# Antibody Fv replacements against a bacterial asparaginase

The target is a bacterial asparaginase: MKLAVYSMGGTIDKVYFDDLSNYSVGEPQVRAILTQAGVDFDFSVTEVARKDSLYVTKTEREELRWLIAADPCPHVLVTHGTDTMTETAAVLANVPGKTIVLTGAMSPARFASSDAAFNIGCAVGAVWSQPPGVYIAMSGRVFAAGAVRKNRERGRFEAMEPAREDK

Starting Fv, numbered sequentially along each chain: VH: DVKLQESGGGLVQPGGSLKLSCAASGFTFSSYPMSWVRQTPEKRLEWVAYIRAIGDGTYYPDTVKGRFTISRDNAKNTLYLQMNSLKEDTAMYYCARTRFSDDDVYGMDVWGAGTTVTVSS VL: DIQMTQSPSSLSASLGGKVTITCKASQDISKYLAWYQHKPGKGPRLLIHYASKLAPGIPSRFSGSGSGRDYSFSISNLEPEDIATYYCLQMFILPTFGGGTKLEIK

Structure prediction before any mutation:
Amino acid sequence: MKLAVYSMGGTIDKVYFDDLSNYSVGEPQVRAILTQAGVDFDFSVTEVARKDSLYVTKTEREELRWLIAADPCPHVLVTHGTDTMTETAAVLANVPGKTIVLTGAMSPARFASSDAAFNIGCAVGAVWSQPPGVYIAMSGRVFAAGAVRKNRERGRFEAMEPAREDK
Amino acid sequence: DVKLQESGGGLVQPGGSLKLSCAASGFTFSSYPMSWVRQTPEKRLEWVAYIRAIGDGTYYPDTVKGRFTISRDNAKNTLYLQMNSLKEDTAMYYCARTRFSDDDVYGMDVWGAGTTVTVSS
Amino acid sequence: DIQMTQSPSSLSASLGGKVTITCKASQDISKYLAWYQHKPGKGPRLLIHYASKLAPGIPSRFSGSGSGRDYSFSISNLEPEDIATYYCLQMFILPTFGGGTKLEIK
Repeated sequence: MKLAVYSMGGTIDKVYFDDLSNYSVGEPQVRAILTQAGVDFDFSVTEVARKDSLYVTKTEREELRWLIAADPCPHVLVTHGTDTMTETAAVLANVPGKTIVLTGAMSPARFASSDAAFNIGCAVGAVWSQPPGVYIAMSGRVFAAGAVRKNRERGRFEAMEPAREDK
Repeated sequence: DVKLQESGGGLVQPGGSLKLSCAASGFTFSSYPMSWVRQTPEKRLEWVAYIRAIGDGTYYPDTVKGRFTISRDNAKNTLYLQMNSLKEDTAMYYCARTRFSDDDVYGMDVWGAGTTVTVSS
Repeated sequence: DIQMTQSPSSLSASLGGKVTITCKASQDISKYLAWYQHKPGKGPRLLIHYASKLAPGIPSRFSGSGSGRDYSFSISNLEPEDIATYYCLQMFILPTFGGGTKLEIK
């Protein structure tokens, strides 16, 4: 069993370097989290972007889609900033034959109280159990990509009705 | 203004090696992924390698995987293709700038004029 | 791998006329398809990308359409400079080209 992991940066990878909340987005934290968890599968980590998700470009989302589509591995985990995770999920929706789960964190993985390890664990469980498709694993839930939004006031992801097709 | 120029082609025996170069000018080379594409004597075009803009990822079709290595030197604005264990690889080799912007260009938008590799005893 | 079946392999047409070339993909490629012109001694020239979008500087007498697996490319008002070989390319996944169409002007 093999898991292909793609990292797009975001809060999960933030490194704070003073007490005034100055930060940078550092290297992917997912490798350390999976290694510390002692997972029984092989995995690879490809860093596609290292930035706050508000600055991730459509070009970067399209390259990510192409890299995932070109990867022979059918089980894919994407770590991503939470603000625009749903936009990236929408770009990935046309990739056939793969189970793609996006996740991230509301606080940096380096914080003892971080949700990062929990969210990655949920996402790994989903990647092995869900049929081919695109999913977001956040807030203790696994959502189909088109059926979720970020509730910024409550700091969590919530179900929503899928966009209605006319006709 | 935007230009790609391949070099390093030539005649090589089966099992031999050859390294191609592609000099880039007129654009910010380090901002773009790059590809190598070849045209066979039968006039078929075949993609043979892709490299990400900063060089941290490379991709190949099965026909050349393990024998060809794409690399880049962003300080020198130069793309390379190391070809080993040459066999049915006679072709005109092109380098191409690759883009992923469906609002502007999605594809290989700038190509060189090519360099010829001939594998013959 | 996605196979691209391009038709016809060659064609001949008159100046000022119109030609149409087709490509069929072995699976849905979601409009990630481009069309190239290739002349001897030069590199391929991008004409159309994303199935129907003109590349910068390409005249509007070149056009493309299609979706799913089925794509078409047309040249209207043919000029002598249009003598070339034309290729489709999918970039939905690992790039693959059609077999090419050699255009002659009679």

All structures and changes in binding described here are predictions, not measurements.

## Design 1: light-chain F92→M

Light-chain F92→M, in CDR-L3, leaves predicted affinity essentially unchanged. Phenylalanine lies against target N94 and P96, and its backbone hydrogen-bonds to target R65. Methionine keeps the bond and the N94 contact but gives up P96, which suggests that the ring is not essential here. The starting Fv remains the reference, the design on which replacements are made and against which they are judged.

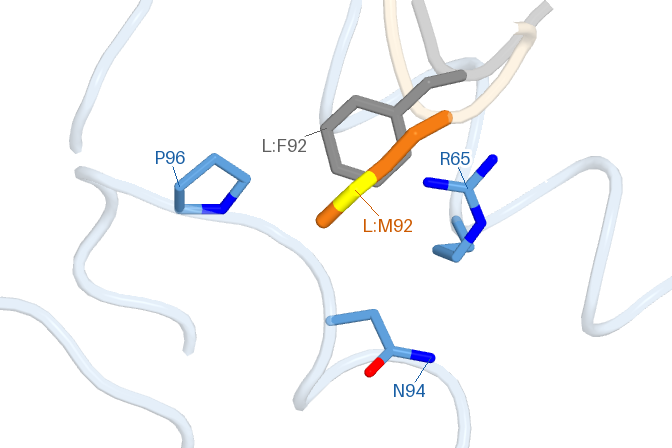
Light-chain F92→M, with the old side chain in gray, the new one in orange, and target R65, N94 and P96 in blue. These views use one predicted model apiece and draw its polar contacts as dashes; a bond that most other predictions lack is treated as absent in the text.

## Design 2: light-chain M91→D

With light-chain M91→D, in CDR-L3, predicted affinity increases. Methionine only grazes target R65 and W66, whereas aspartate hydrogen-bonds to W66 and, through its backbone, to R65. Heavy-chain Y59 also gains contact with target W66 and A70.

A short hydrogen-bond acceptor plausibly suits the tryptophan's ring NH better than a loosely placed hydrophobic chain does. That appears to outweigh the hydrogen bonds lost between heavy-chain R52 and target V48, and between light-chain I93 and target W66. This design becomes the reference.

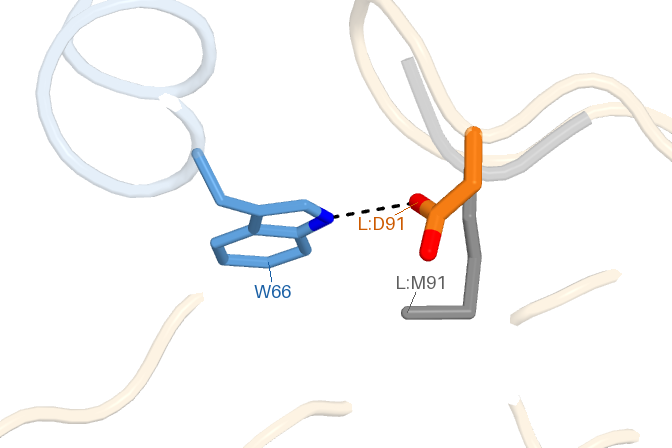
Light-chain M91→D beside target W66.

## Design 3: heavy-chain S101→N and light-chain I93→S

The predicted effect of heavy-chain S101→N together with light-chain I93→S is positive. In CDR-H3, S101 hardly reaches target T59, while N101 forms a backbone hydrogen bond to it and rests against target E62. In CDR-L3, I93 contacts target P96, while S93 sits against target A69 and A70 and restores the backbone bond to W66.

Heavy-chain R52 also regains its bond to the backbone of target V48. The longer asparagine and smaller serine may let both loops fit the helical surface more closely, but their contributions cannot be separated. Both replacements enter the reference.

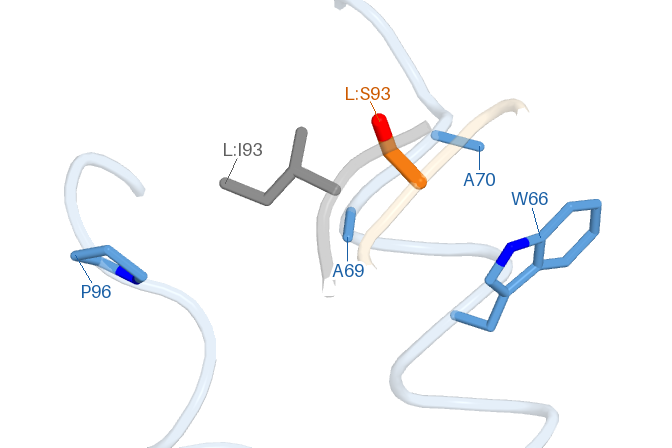
Light-chain I93→S with target W66, A69, A70 and P96.

## Design 4: heavy-chain Y106→R

Heavy-chain Y106→R, in CDR-H3, decreases predicted affinity. Tyrosine lies against target E62. Arginine keeps that contact and adds a salt bridge, but also brings a positive charge close to target R65. Elsewhere, hydrogen bonds from heavy-chain F100 to target T59 and from light-chain S30 to target N94 disappear.

E62 and R65 are about a helical turn apart, so attraction to one probably comes with repulsion from the other. The reference keeps tyrosine.

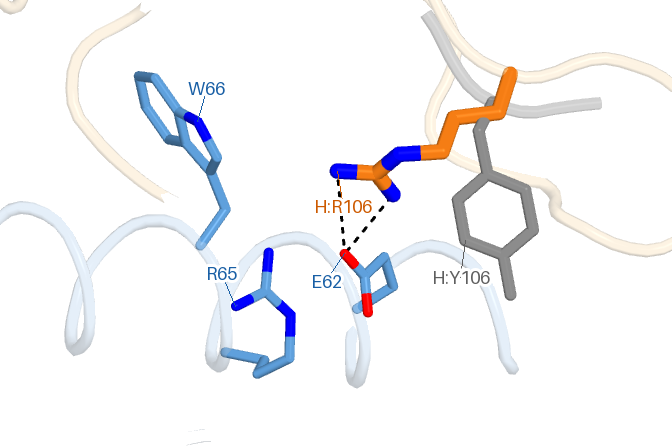
Heavy-chain Y106→R with target E62, R65 and W66.

## Design 5: heavy-chain F100→Y and Y106→I

When heavy-chain F100→Y and Y106→I are combined in CDR-H3, predicted affinity decreases sharply. F100 spans target E62, E63 and W66. Tyrosine retains the E62 contact and the backbone hydrogen bond to target T59, but leaves E63 and W66. Isoleucine at 106 loses E62 and finds no stable partner on the target.

Reduced packing is a likely cause, although this design alone cannot divide the cost between the replacements. Neither is kept.

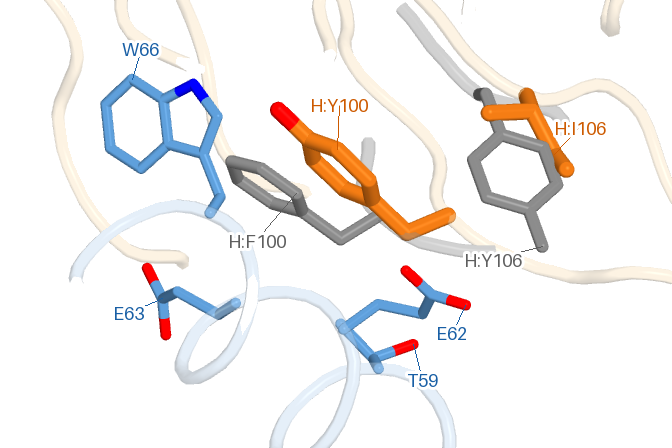
Heavy-chain F100→Y and Y106→I with target T59, E62, E63 and W66.

## Design 6: light-chain S93→P

Light-chain S93→P has a negative predicted effect. Proline preserves serine's backbone hydrogen bond to target W66 and its contact with A69, but no longer meets A70. Heavy-chain R52 also loses its hydrogen bond to target V48 and its packing against V48 and E63.

Proline restricts the backbone, so it may alter how CDR-L3, and with it the Fv, settles on the target. Serine stays in the reference.

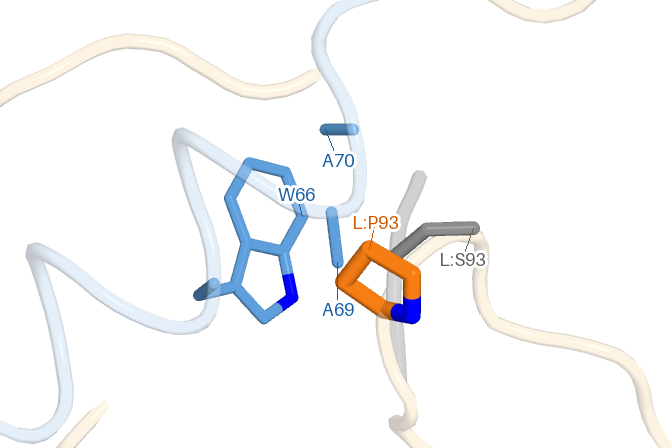
Light-chain S93→P with target W66, A69 and A70.

## Design 7: heavy-chain F100→Y

On its own, heavy-chain F100→Y causes a large decrease in predicted affinity. Tyrosine touches target T59 and E62, but lacks phenylalanine's contacts with E63 and W66 and its backbone bond to T59. Hydrogen bonds from heavy-chain R52 to target E47 and from light-chain Y32 to target E62 are lost too.

In both designs containing Y100, this residue loses E63 and W66, suggesting that the added hydroxyl cannot be accommodated where the phenyl ring sits. The reference is unchanged.

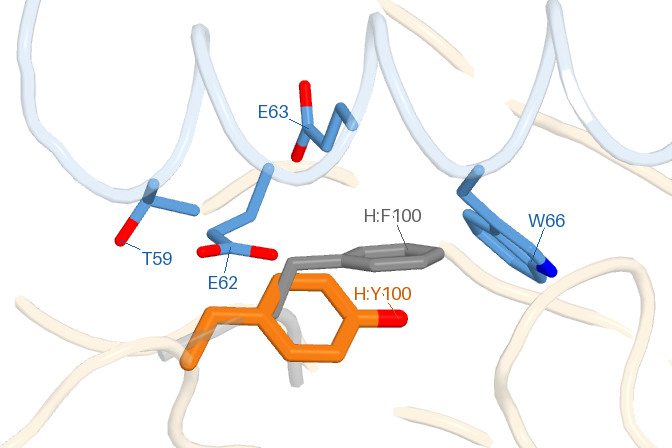
Heavy-chain F100→Y with target T59, E62, E63 and W66.

## Design 8: light-chain S30→T and S93→Y

Pairing light-chain S30→T with S93→Y decreases predicted affinity. In CDR-L1, S30 hydrogen-bonds to the backbone of target N94, which threonine merely brushes. In CDR-L3, tyrosine still covers target A69 and A70 but lacks serine's backbone bond to W66.

Both replacements retain a hydroxyl and add bulk, which may disturb hydrogen-bond geometry. Either or both could be responsible, and neither is carried forward.

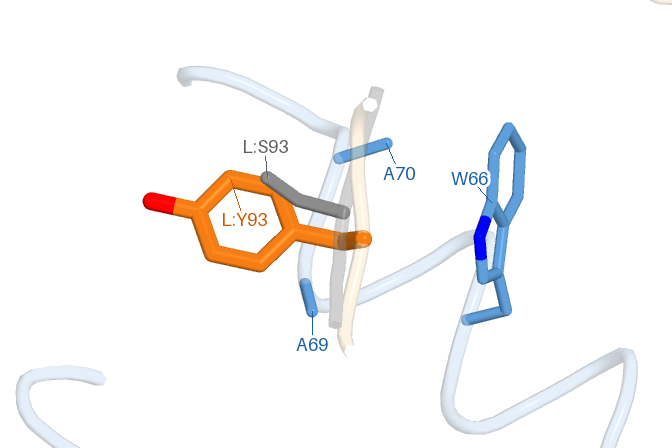
Light-chain S93→Y with target W66, A69 and A70.

## Design 9: heavy-chain Y106→K

For heavy-chain Y106→K, the predicted effect is negative. Like arginine, lysine maintains tyrosine's contact with target E62 and adds a salt bridge while approaching target R65. Light-chain S30 again loses its bond to target N94.

The agreement between the two cations supports the inference that a neutral ring suits this patch of mixed charge better than a positive side chain. The reference retains Y106.

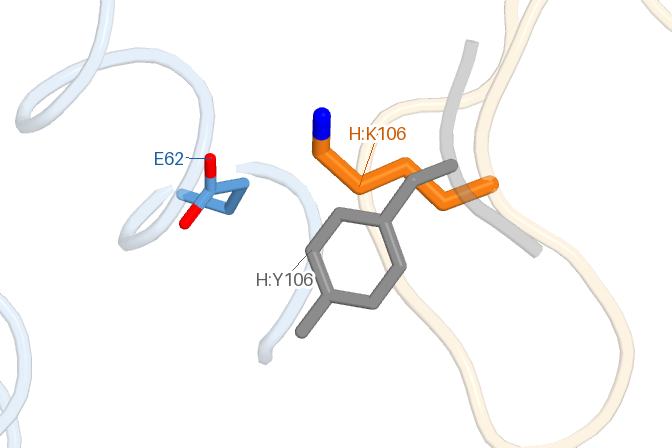
Heavy-chain Y106→K beside target E62.

## Design 10: heavy-chain D102→L

Heavy-chain D102→L, in CDR-H3, is about neutral for predicted affinity. Although D102 forms a salt bridge with target K58 in the starting Fv, in the reference it only skims target T59, as does leucine. So little contact may explain why exchanging a charge for a hydrophobic group hardly matters. The replacement is not adopted.

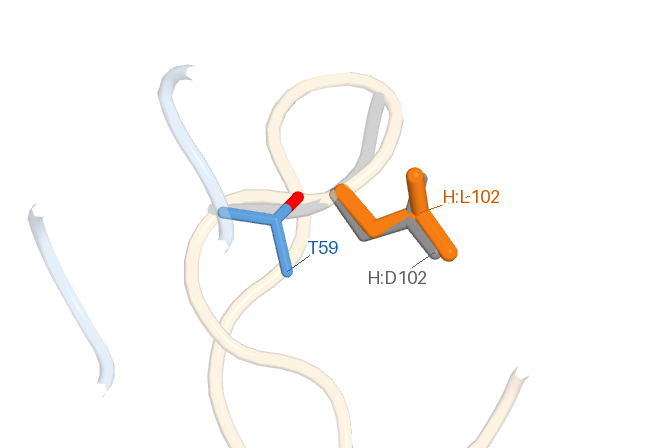
Heavy-chain D102→L beside target T59.

## Design 11: light-chain Y32→W

Light-chain Y32→W, in CDR-L1, has a strongly negative predicted effect. Tyrosine hydrogen-bonds to target E62, R65 and N94 while lying against E62 and R65. Tryptophan preserves the packing but makes none of those bonds. Heavy-chain F100 also loses its backbone bond to target T59, and heavy-chain Y106 parts from target E62.

Aromatic surface alone seems insufficient here, since the larger indole has no equivalent of the tyrosine hydroxyl. The reference keeps Y32.

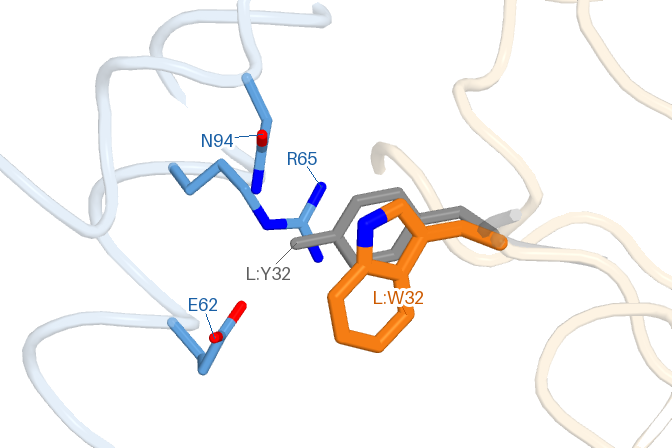
Light-chain Y32→W with target E62, R65 and N94.

## Design 12: heavy-chain Y50→F

With heavy-chain Y50→F, in CDR-H2, predicted affinity increases. Both rings rest on target W66, but phenylalanine gives up the hydrogen bond to target E63. Nearby, heavy-chain R52 trades packing against target V48 and E63 for contact with L67.

The contacts do not readily explain the gain. Possibly the hydroxyl costs more to strip of water than its bond repays, with target E63 already paired to heavy-chain R52. This design becomes the reference.

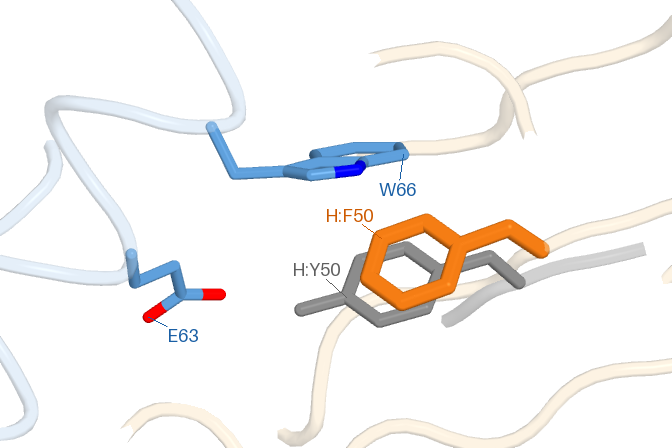
Heavy-chain Y50→F with target E63 and W66.

## Design 13: heavy-chain R52→I and light-chain F92→S

Together, heavy-chain R52→I and light-chain F92→S greatly decrease predicted affinity. In CDR-H2, arginine forms a salt bridge with target E63, hydrogen-bonds to the E47 backbone and touches L67. Isoleucine offers only packing, against target V48, E63 and L67. In CDR-L3, serine keeps the backbone bond to target R65 but sheds phenylalanine's contacts with A69, N94, V95 and P96.

The Fv shifts on the target, and heavy-chain Y59 comes away from target W66 and L67. Losing polar anchoring and a broad ring contact at once could account for this, but neither replacement is isolated. Both are dropped.

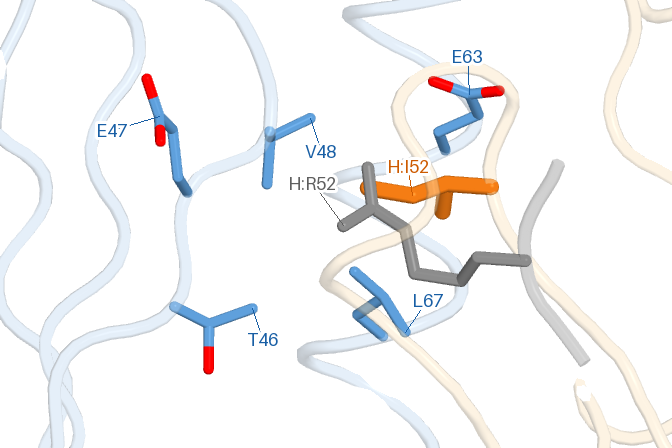
Heavy-chain R52→I with target T46, E47, V48, E63 and L67.

## Design 14: light-chain Y32→W with heavy-chain F50 in place

Repeated on the reference carrying heavy-chain F50, light-chain Y32→W again decreases predicted affinity by a wide margin. Tyrosine both contacts and hydrogen-bonds to target E62 and R65, whereas tryptophan retains only packing against R65. Losing the hydrogen bonds in both backgrounds strengthens the case that the hydroxyl matters, though ring size may also contribute. The reference stands.

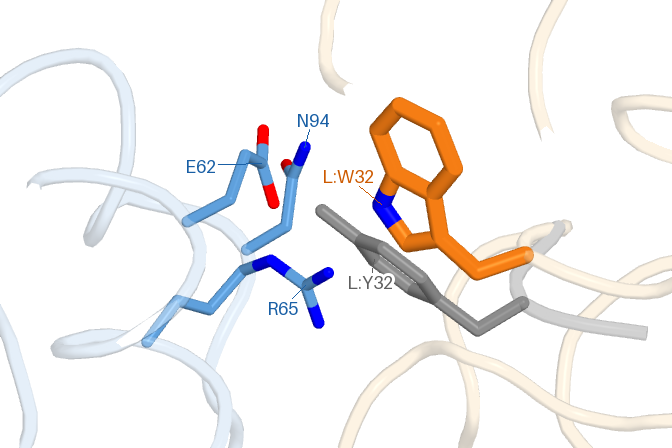
Light-chain Y32→W shown alongside target E62, R65 and N94.

## The resulting Fv

The best design overall is design 12, which carries heavy-chain Y50→F and S101→N and light-chain M91→D and I93→S. Its predicted affinity is far above that of the starting Fv, and its interface is modelled with confidence.

Its sequence: VH: DVKLQESGGGLVQPGGSLKLSCAASGFTFSSYPMSWVRQTPEKRLEWVAFIRAIGDGTYYPDTVKGRFTISRDNAKNTLYLQMNSLKEDTAMYYCARTRFNDDDVYGMDVWGAGTTVTVSS VL: DIQMTQSPSSLSASLGGKVTITCKASQDISKYLAWYQHKPGKGPRLLIHYASKLAPGIPSRFSGSGSGRDYSFSISNLEPEDIATYYCLQDFSLPTFGGGTKLEIK

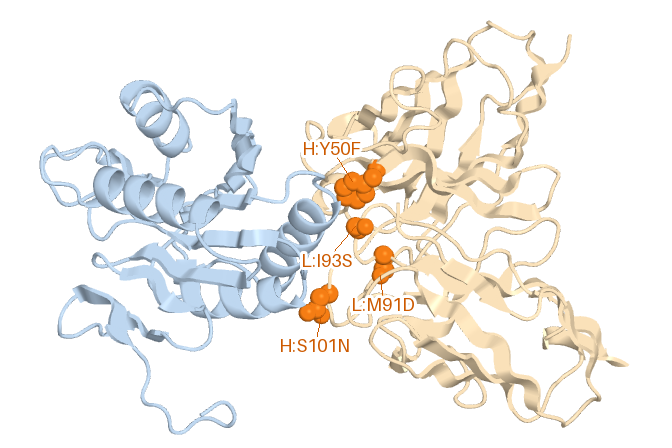
The whole final complex, with the target in pale blue, the Fv in pale orange and side chains that differ from the start as orange spheres.

## What this target wants from a binder

The predictions favor hydrophobic cover for target W66, supplied by heavy-chain F50, Y59 and F100 and light-chain L94. Phenylalanine is preferred to tyrosine at heavy-chain 50 and especially at 100. At light-chain 91, aspartate is preferred to methionine, though its bond to W66 is not a constant feature of the models.

Around this core, they favor heavy-chain R52 pairing with target E63, light-chain Y32 hydrogen-bonding to target E62 and R65, and neutral heavy-chain Y106 against E62. Heavy-chain N101 and a small serine at light-chain 93 are favored as a pair. Light-chain S30 and F92 reach the target around N94. Methionine is tolerated at light-chain 92 in the starting Fv, as is leucine at heavy-chain 102 later on.

The predictions argue against a positive charge at heavy-chain 106, tyrosine at heavy-chain 100, tryptophan at light-chain 32 and proline at light-chain 93. On the evidence of paired replacements only, they also disfavor enlarging light-chain S30 and S93, and giving up heavy-chain R52 together with light-chain F92.